Mutations in an antibody Fv designed against an Enterococcus HigA antitoxin

Target, a HigA family addiction module antitoxin from Enterococcus: MANKNGYDIEMSYVVAPGETLKEVAEELGLSHKDLAERLGITPKTISKIVNGTAPITPETALKLERVLGISSNFWNQLELNYRENLTEARVLQGTYSK

Starting Fv: VH: QVQLQESGPGLVKPSETLSLTCTVSGFSIGSYSWHWVRQAPGKGLEWLGVITISGITTYNTPFTSRLTISVDTSKNQFSLKLSSVTAADTAVYYCARSDSPIIDHWGQGTLVTVSS VL: EIVLTQSPDFQSVTPKEKVTITCRASQSVDSFLHWYQQKPDQSPKLLIKHANELESGIPSRFSGSGSGTDFTLTINSLEAEDAATYYCQQEWDYPNTFGQGTKLEIK

Predicted complex (target, then binder):
């Protein structure tokens, strides 16, 4: 059990799925504007996803599969893992106190 | 030298489907996103929807159940179908191109009248 | 849905004068606000992109400013050919929306 010893998960190591999306876009030579246009999402939405303030929704995951060829299950799993890791990190920080 | 030309019937009966085609010349249709915008006589511009180069569509809320935008890359054309029209759908219809995603080119517009 | 409200709806203007048209968004659109000119019986034409970037081929008497919710289109020395209806349009969020338009006529 990962009791109070959460060295494996720190807030600084909890990577939002938007960082993965940013890296994939860079590898494909797509700007954030190019990607948003291809996905049919707004500049607002792509900005929030990349900054980590909004999730990749299941709908967006389906669009990513269509545009990038990367399974929507991959993106949905990234979001699930992110939420689980973030929750665990916050619990461990709470037990730190001080 | 991008040119956009709307074509289709100028008169449509109520309850029927309005169908328009935009023919694109000067560029490959697969490199841009394509919009439909309309303007009722004497009124302002109303955005209807867009289709991306990936074929993903987004429609303005009032039209989600009635509007279809599609692309035919072999003919360098994209189209609009608006079902169950009423007199309120009488307007000049514009096709338009966007790039990054600013609408930068407009067709000349075609008037469609919905009347018995 | 982001509502764009232009002011004024109509203005009768004298040639050579400075004209200011405003566009207020119901919520921030950052700088994703564009201006179009539509002359009678013509298609809209892009004037200003991203609030303040002059489109190629547009006379330098046109300029734009603002960010967030408050935007301005300025015509610094009005010419007779500038009689038209002007629209702001936001692309920040779906649905894309246009302002209701500002009609300029020559006195």
């Amino acid at each position: 059990m990962a009791n109070k010893n959460g060295y494996d998960i720190e807030m600084s190591y909890v990577v939002a799925p938007g960082e993965t999306l940013k890296e994939v876009a860079e590898e494909l030579g797509l700007s954030h504007k190019d990607l948003a246009e291809r996905l049919g999402i707004t500049p607002k939405t792509i900005s929030k996803i990349v900054n980590g303030t909004a999730p990749i929704t299941p709908e967006t995951a389906l669009k990513l599969e269509r545009v990038l060829g990367i399974s929507s299950n991959f993106w949905n799993q990234l979001e699930l893992n992110y939420r689980e890791n973030l929750t665990e990190a916050r619990v461990l920080q709470g037990t730190y106190s001080k | 030298q991008v040119q956009l030309q709307e074509s289709g019937p100028g008169l449509v009966k109520p309850s029927e489907t309005l169908s328009l085609t935009c023919t694109v010349s000067g560029f490959s249709i697969g490199s841009y996103s394509w919009h439909w915008v309309r303007q009722a006589p004497g009124k302002g511009l109303e955005w209807l929807g867009v289709i991306t180069i990936s074929g993903i569509t987004t429609y303005n809320t009032p039209f989600t159940s009635r509007l279809t935008i599609s692309v035919d890359t072999s003919k360098n054309q994209f189209s609009l179908k608006l079902s169950s029209v009423t007199a309120a759908d009488t307007a000049v219809y514009y096709c338009a191109r966007s790039d990054s995603p600013i609408i930068d080119h407009w067709g000349q517009g075609t008037l469609v009248t919905v009347s018995s | 849905e982001i509502v764009l409200t232009q002011s004024p709806d109509f203005q009768s203007v004298t040639p050579k004068e400075k004209v200011t048209i405003t566009c207020r968004a119901s919520q921030s659109v950052d700088s994703f606000l564009h201006w179009y000119q539509q002359k009678p019986d013509q298609s809209p034409k892009l004037l200003i992109k991203h609030a303040n970037e002059l489109e190629s081929g547009i006379p330098s008497r046109f300029s734009g400013s603002g960010s967030g919710t408050d935007f301005t289109l300025t015509i610094n020395s009005l010419e007779a050919e500038d009689a038209a209806t002007y629209y702001c349009q936001q692309e920040w969020d779906y649905p894309n929306t246009f302002g209701q338009g500002t009609k300029l006529e020559i006195k």

The target site includes a helical stretch (Lys33, Asp34 and Ala36 to Leu39), a short loop (Gly40 to Thr42) and further helical surface (Pro43, Lys44, Ser47, Glu59, Lys63, Arg66 and Val67). Binder residues are marked VH or VL, and unmarked residues belong to the target. Numbering is sequential along each chain. All structures and effects on binding are computed, not measured, and reflect how a structure prediction model rates the interface.

Each mutant is made from and compared with the reference, the best design so far. The first reference is the starting Fv, which has no reliable placement on the target.

1. VL Asp93→Gly, in CDR-L3, is inferior by the score. Neither design docks convincingly, so contacts cannot explain the difference. The starting Fv remains the reference.

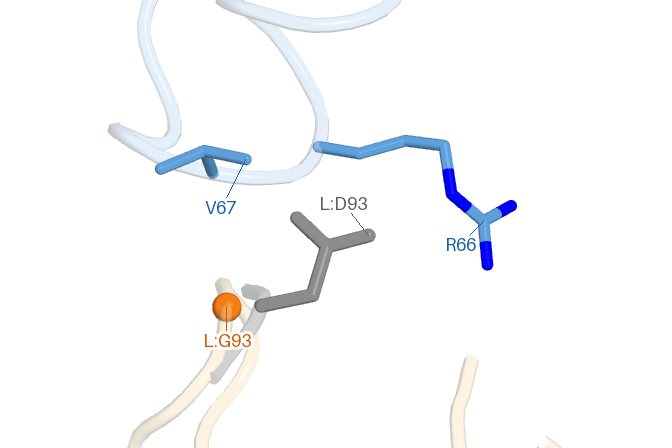
VL Asp93→Gly with target Arg66 and Val67, the old binder laid onto the new pose (old side chain gray, new one orange, target residues blue). Dashes in these pictures mark polar contacts in a single prediction; the text counts only contacts that most of the models share.

2. VL Glu91→Met, in CDR-L3, has a large positive predicted effect and becomes the reference. The Fv now adopts a defined pose, although VL Met91 only grazes Pro43. The benefit may come less from this contact than from replacing a carboxylate, which is costly to shield from water, with a nonpolar side chain.

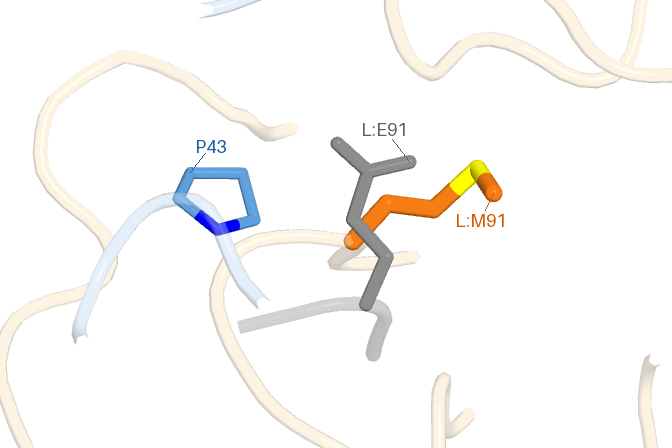
VL Glu91→Met with target Pro43.

3. With VH Thr52→Met, in CDR-H2, predicted affinity decreases sharply. The threonine rests against Gly40 in the target loop, whereas the mutant cannot be placed reliably. Methionine is probably too long for such a close approach to the backbone, and the mutation is dropped.

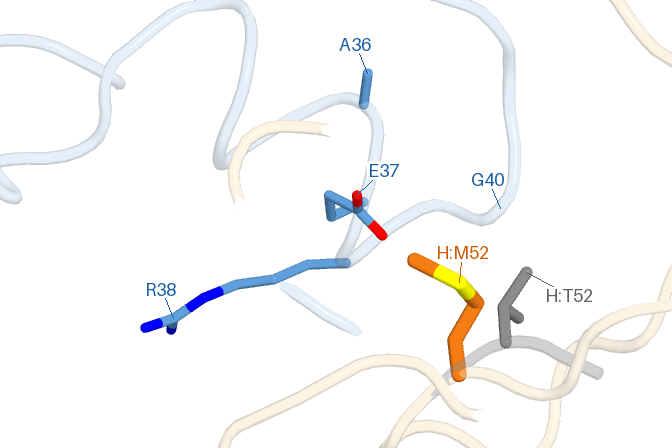
VH Thr52→Met with target Ala36, Glu37, Arg38 and Gly40.

4. VL Phe32→Tyr, in CDR-L1, is equivalent by the score. Either ring lies against Lys33 and Pro43, and the added hydroxyl appears to contribute little. Phenylalanine stays.

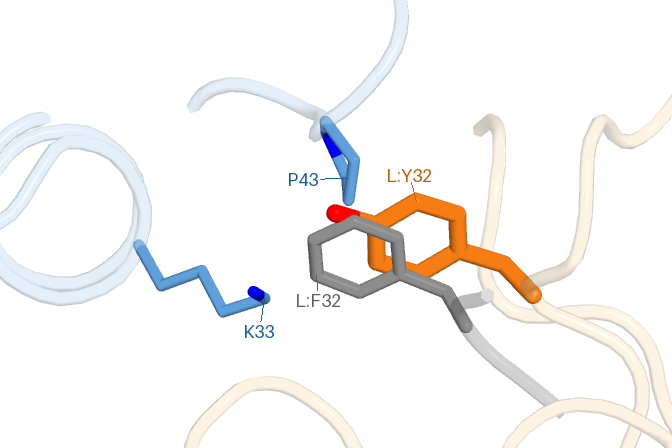
VL Phe32→Tyr with target Lys33 and Pro43.

5. For VH Ser54→Leu, in CDR-H2, the predicted effect is neutral. Serine hydrogen-bonds to the Arg38 backbone and, through its own backbone, to Arg66. Leucine exchanges these bonds for packing against Leu39, Lys63, Arg66 and Val67, apparently an even trade. Meanwhile, the acidic neighbour of VH Asp99 changes from Asp34 to Glu37. The reference is unchanged.

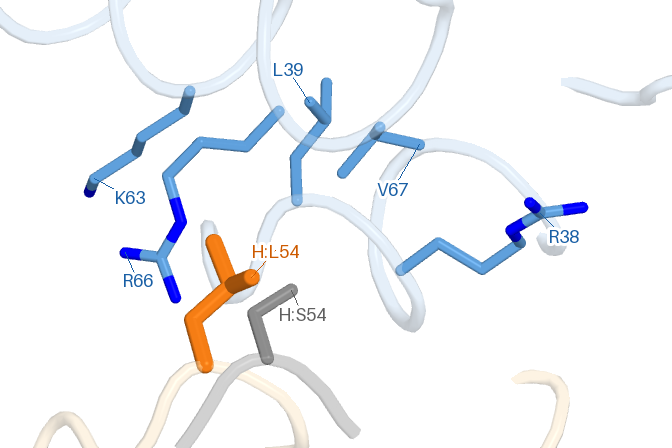
VH Ser54→Leu with target Arg38, Leu39, Lys63, Arg66 and Val67.

6. VL Asp93→Tyr is far inferior by the score. The aspartate lies against Lys44 and forms a salt bridge with it, while the mutant has no dependable pose. Loss of the charge pairing is a plausible cause, consistent with the earlier glycine result. Aspartate is retained.

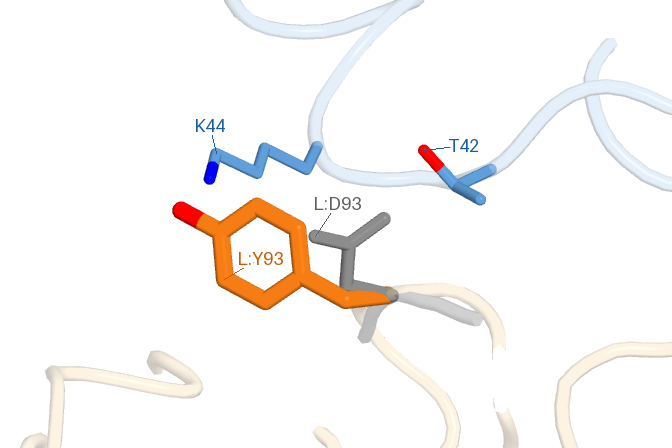
VL Asp93→Tyr laid onto the earlier design's pose, with target Thr42 and Lys44.

7. VH Asp99→His, in CDR-H3, decreases predicted affinity and is not kept. The aspartate sits near the similarly charged Asp34, and histidine removes that pairing while only brushing Glu37. However, the pose shifts, breaking the hydrogen bonds from VH Ser98 to Glu37 and from the VH Ser54 backbone to Arg66. These losses may outweigh any relief of repulsion.

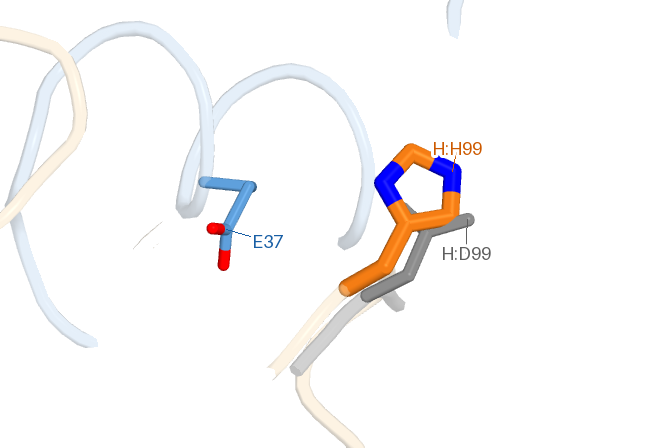
VH Asp99→His with target Glu37.

8. VH Ile53→Val, in CDR-H2, leaves predicted affinity about the same. Both branched side chains contact Arg38, so the extra carbon seems dispensable. Elsewhere, the VH Ser100 backbone gains a hydrogen bond to Glu37, but VH Asp99 approaches that same acid and VH Ile56 leaves Lys63. Isoleucine stays.

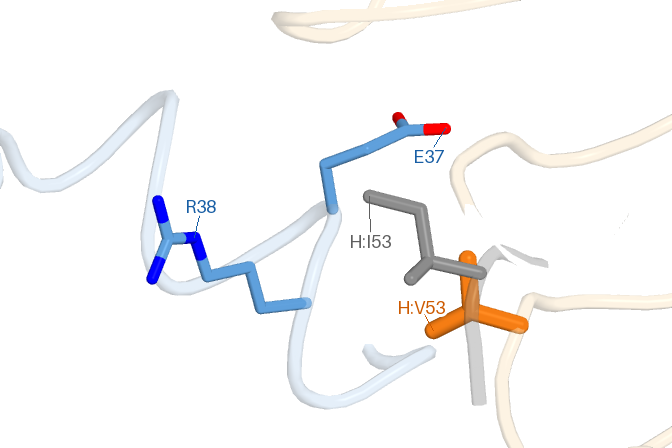
VH Ile53→Val with target Glu37 and Arg38.

9. VH Pro101→Met, in CDR-H3, is superior by the score and is carried forward. Proline contacts only Pro43, whereas methionine also reaches Lys33, Ala36 and Glu37 and makes a backbone hydrogen bond to Glu37. A longer side chain and a backbone freed from the proline ring probably both help. VH Thr52 loosens from Gly40, while VH Ile56 gains contact with Arg66, VL Tyr94 meets Ile41, and VL Gln27 hydrogen-bonds to Lys44.

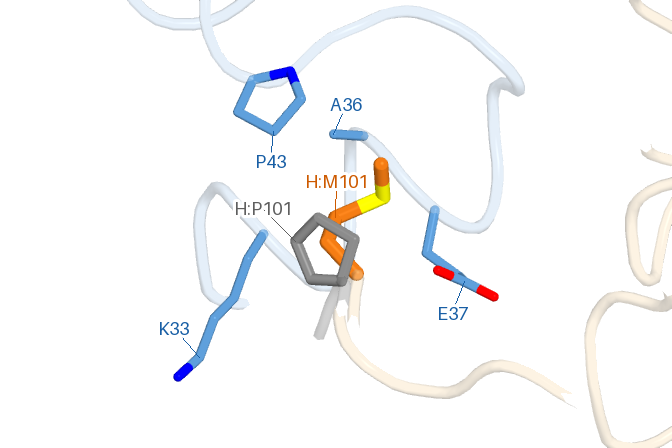
VH Pro101→Met with target Lys33, Ala36, Glu37 and Pro43.

10. VL Tyr94→Ile, in CDR-L3, has a strongly negative predicted effect and is discarded. Tyrosine covers the loop residues Gly40, Ile41 and Thr42, and with isoleucine the placement of the Fv becomes uncertain. A flat ring may fit this loop better than a branched aliphatic group.

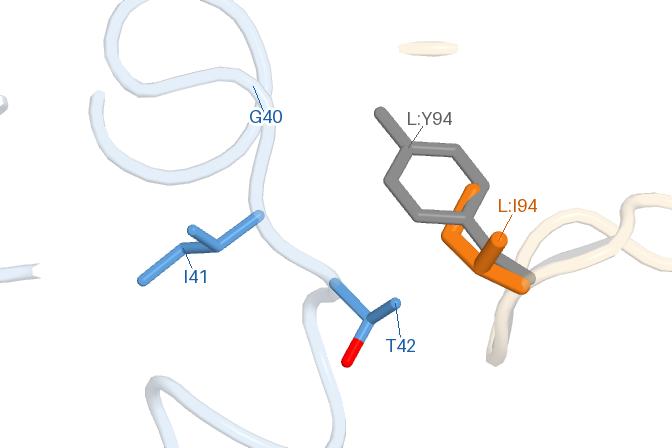
VL Tyr94→Ile laid onto the earlier design's pose, with target Gly40, Ile41 and Thr42.

11. With VH Ser54→Gln, predicted affinity increases, and the mutant becomes the reference. Packing against Arg66 and Val67 replaces the serine's backbone hydrogen bond to Arg66. VH Ser33 gains backbone-mediated hydrogen bonds with Glu37, while VL Gln27 loses its bond to Lys44. Leucine also packed here, without benefit in an earlier reference, so glutamine's polarity or the adjustments around it may matter more than packing alone.

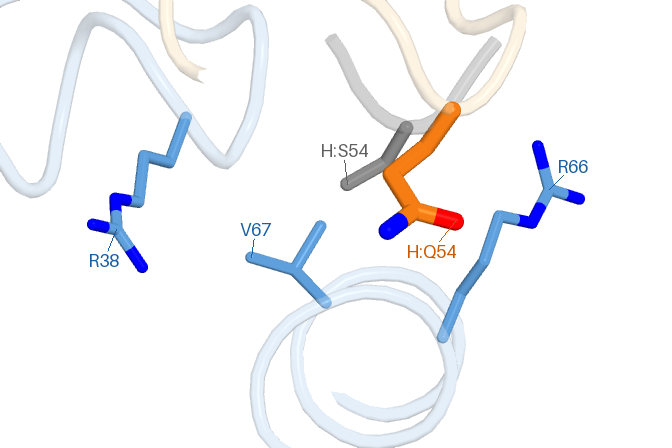
VH Ser54→Gln with target Arg38, Arg66 and Val67.

12. VH Thr52→Ala is comparable by the score and is not adopted. Threonine now only skims Glu37, Arg38 and Gly40, and alanine is similarly marginal at Glu37 and Gly40. VH Ile53 gains contact with Arg38 as VH Ser33 loses its bond to the Glu37 backbone. Together with the methionine result, this suggests that small size matters more here than the hydroxyl.

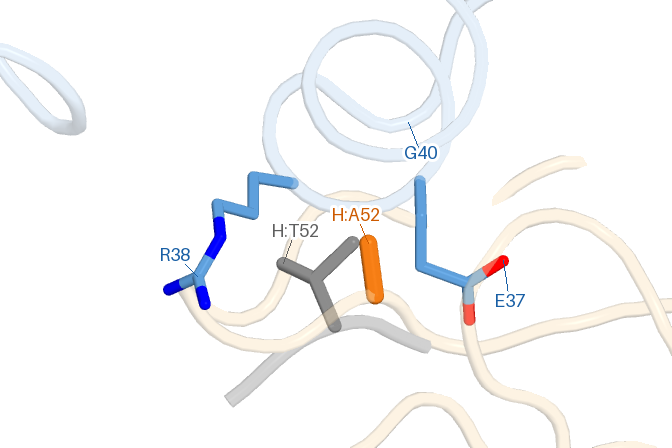
VH Thr52→Ala with target Glu37, Arg38 and Gly40.

13. VL Gln27→Leu, in CDR-L1, has no appreciable predicted effect. Glutamine makes only glancing contact with Lys44 and leucine has no persistent partner, as expected of a peripheral position. Glutamine stays.

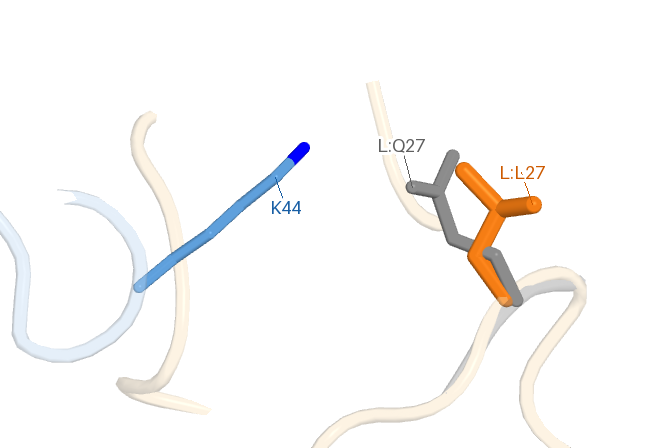
VL Gln27→Leu with target Lys44.

14. VL Tyr94→Val is inferior by the score and is set aside. Valine keeps the contact with Thr42 but loses Gly40 and Ile41, probably because it is too short to span the loop. The contacts do not explain why it costs less than isoleucine.

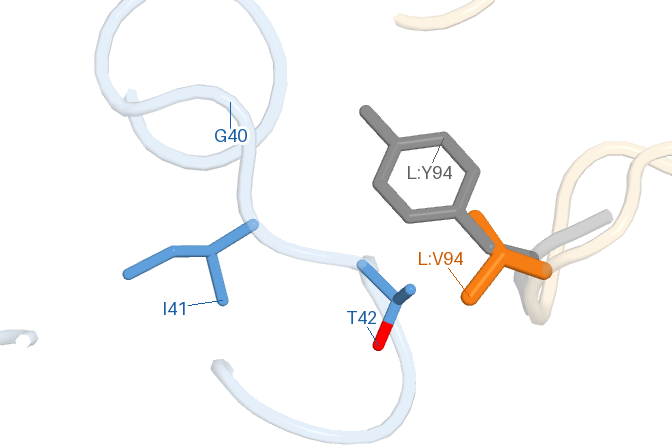
VL Tyr94→Val with target Gly40, Ile41 and Thr42.

15. For VL Tyr94→Thr, the predicted effect is negative. Like valine, threonine reaches only Thr42. VH Ile53 and VH Gln54 gain interactions with Arg38, and VH Ser33 loses its bond to the Glu37 backbone. A hydroxyl on a short side chain appears to be no substitute for the ring, and tyrosine is retained.

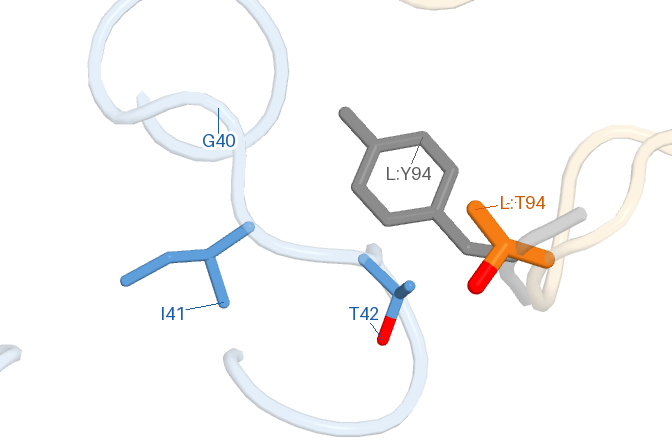
VL Tyr94→Thr with target Gly40, Ile41 and Thr42.

16. VH Ile56→Asp, in CDR-H2, increases predicted affinity and gives the new reference. Isoleucine lies against Leu39, Lys63 and Arg66, whereas aspartate forms a salt bridge with Lys63, despite the nearby Glu59. VH Thr52 settles against Gly40, and VH Gln54 contacts Leu39 and hydrogen-bonds to the Arg38 backbone. VH Asp99 moves away from Asp34, while VH Ser33 gives up its backbone-mediated bonds with Glu37. The charge pair and the closer fit of CDR-H2 plausibly outweigh the losses.

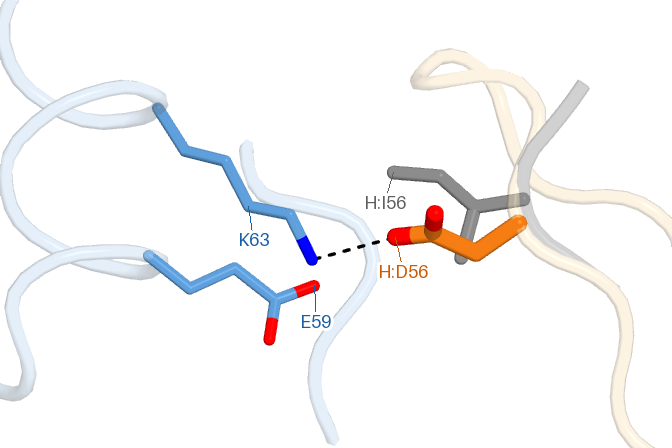
VH Ile56→Asp with target Glu59 and Lys63, the old binder laid onto the new pose.

17. VH Ser33→Arg, in CDR-H1, is far inferior by the score and is dropped. Serine hydrogen-bonds to Glu37. Arginine forms a salt bridge with that residue, presses against it and Gly40, and bonds to the backbones of Ala36, Glu37 and Ile41. However, VH Thr52 loses Gly40, VH Gln54 loses Arg38 and Leu39, and VH Asp99 nears the like charge of Glu37, although VL Gln27 regains its bond to Lys44. The bulky side chain seems to make its contacts at the expense of CDR-H2.

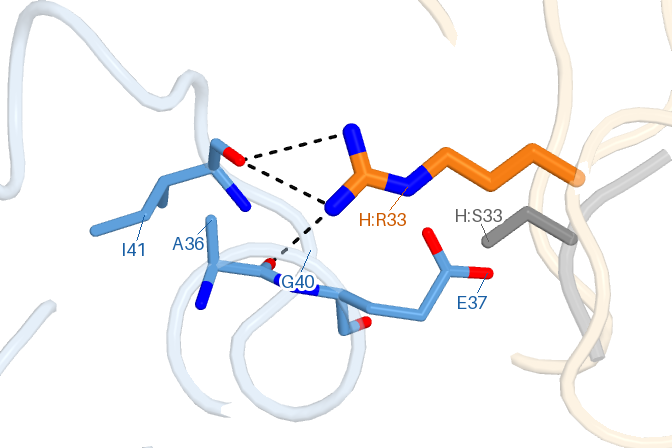
VH Ser33→Arg with target Ala36, Glu37, Gly40 and Ile41.

18. With VH Ser100→Ala, in CDR-H3, predicted affinity is essentially unchanged. Alanine preserves the contact with Lys33 but lacks serine's hydrogen bond to Asp34, which may offer little advantage over bonding to water. Serine stays.

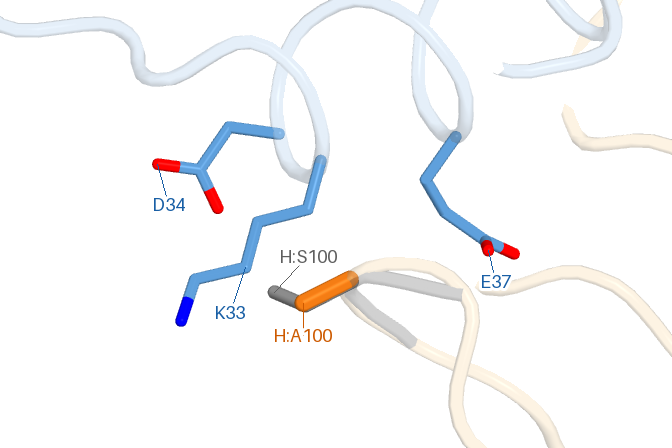
VH Ser100→Ala with target Lys33, Asp34 and Glu37.

The best design overall is mutant 16, which carries VL Glu91→Met + VH Pro101→Met + VH Ser54→Gln + VH Ile56→Asp. It is far superior to the starting Fv by the score, and its interface is predicted with confidence.

Final Fv: VH: QVQLQESGPGLVKPSETLSLTCTVSGFSIGSYSWHWVRQAPGKGLEWLGVITIQGDTTYNTPFTSRLTISVDTSKNQFSLKLSSVTAADTAVYYCARSDSMIIDHWGQGTLVTVSS VL: EIVLTQSPDFQSVTPKEKVTITCRASQSVDSFLHWYQQKPDQSPKLLIKHANELESGIPSRFSGSGSGTDFTLTINSLEAEDAATYYCQQMWDYPNTFGQGTKLEIK

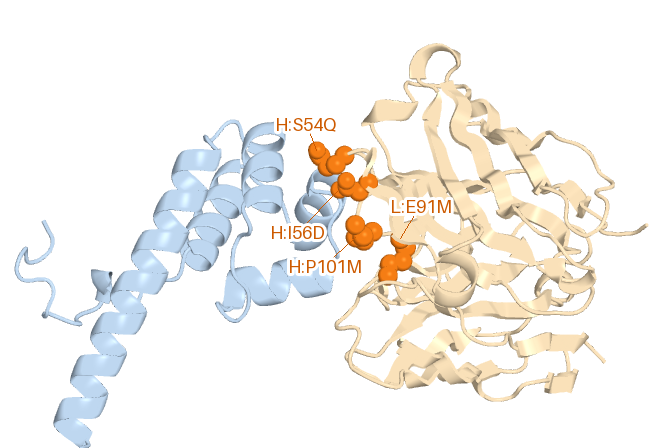
The final complex, with the target pale blue, the binder pale orange and the side chains that differ from the start as orange spheres.

Against this target, the predictions favor acidic partners for the lysines: VH Asp56 for Lys63, VL Asp93 for Lys44 and, although untested by mutation, VL Glu53 for Lys33. Around Pro43 they favor nonpolar and aromatic surface, with methionine at VL 91 and VH 101 and either phenylalanine or tyrosine at VL 32. VL Trp92 adds contacts with Pro43, Lys44 and Ser47, and VL His50 with Lys33, though neither is varied here. Beside the target loop, tyrosine is preferred at VL 94, even though its packing in the final model is confined to Thr42.

The favored VH surface offers Glu37 small hydrogen-bonding side chains, the serines at VH 33 and VH 98. It also has a small residue at VH 52, a branched nonpolar one at VH 53, and glutamine at VH 54 to link the Arg38 backbone with Arg66. The predictions disfavor long side chains at VH 33 and VH 52, glutamate at VL 91, histidine at VH 99, loss of the acid at VL 93, and β-branched replacements for VL Tyr94.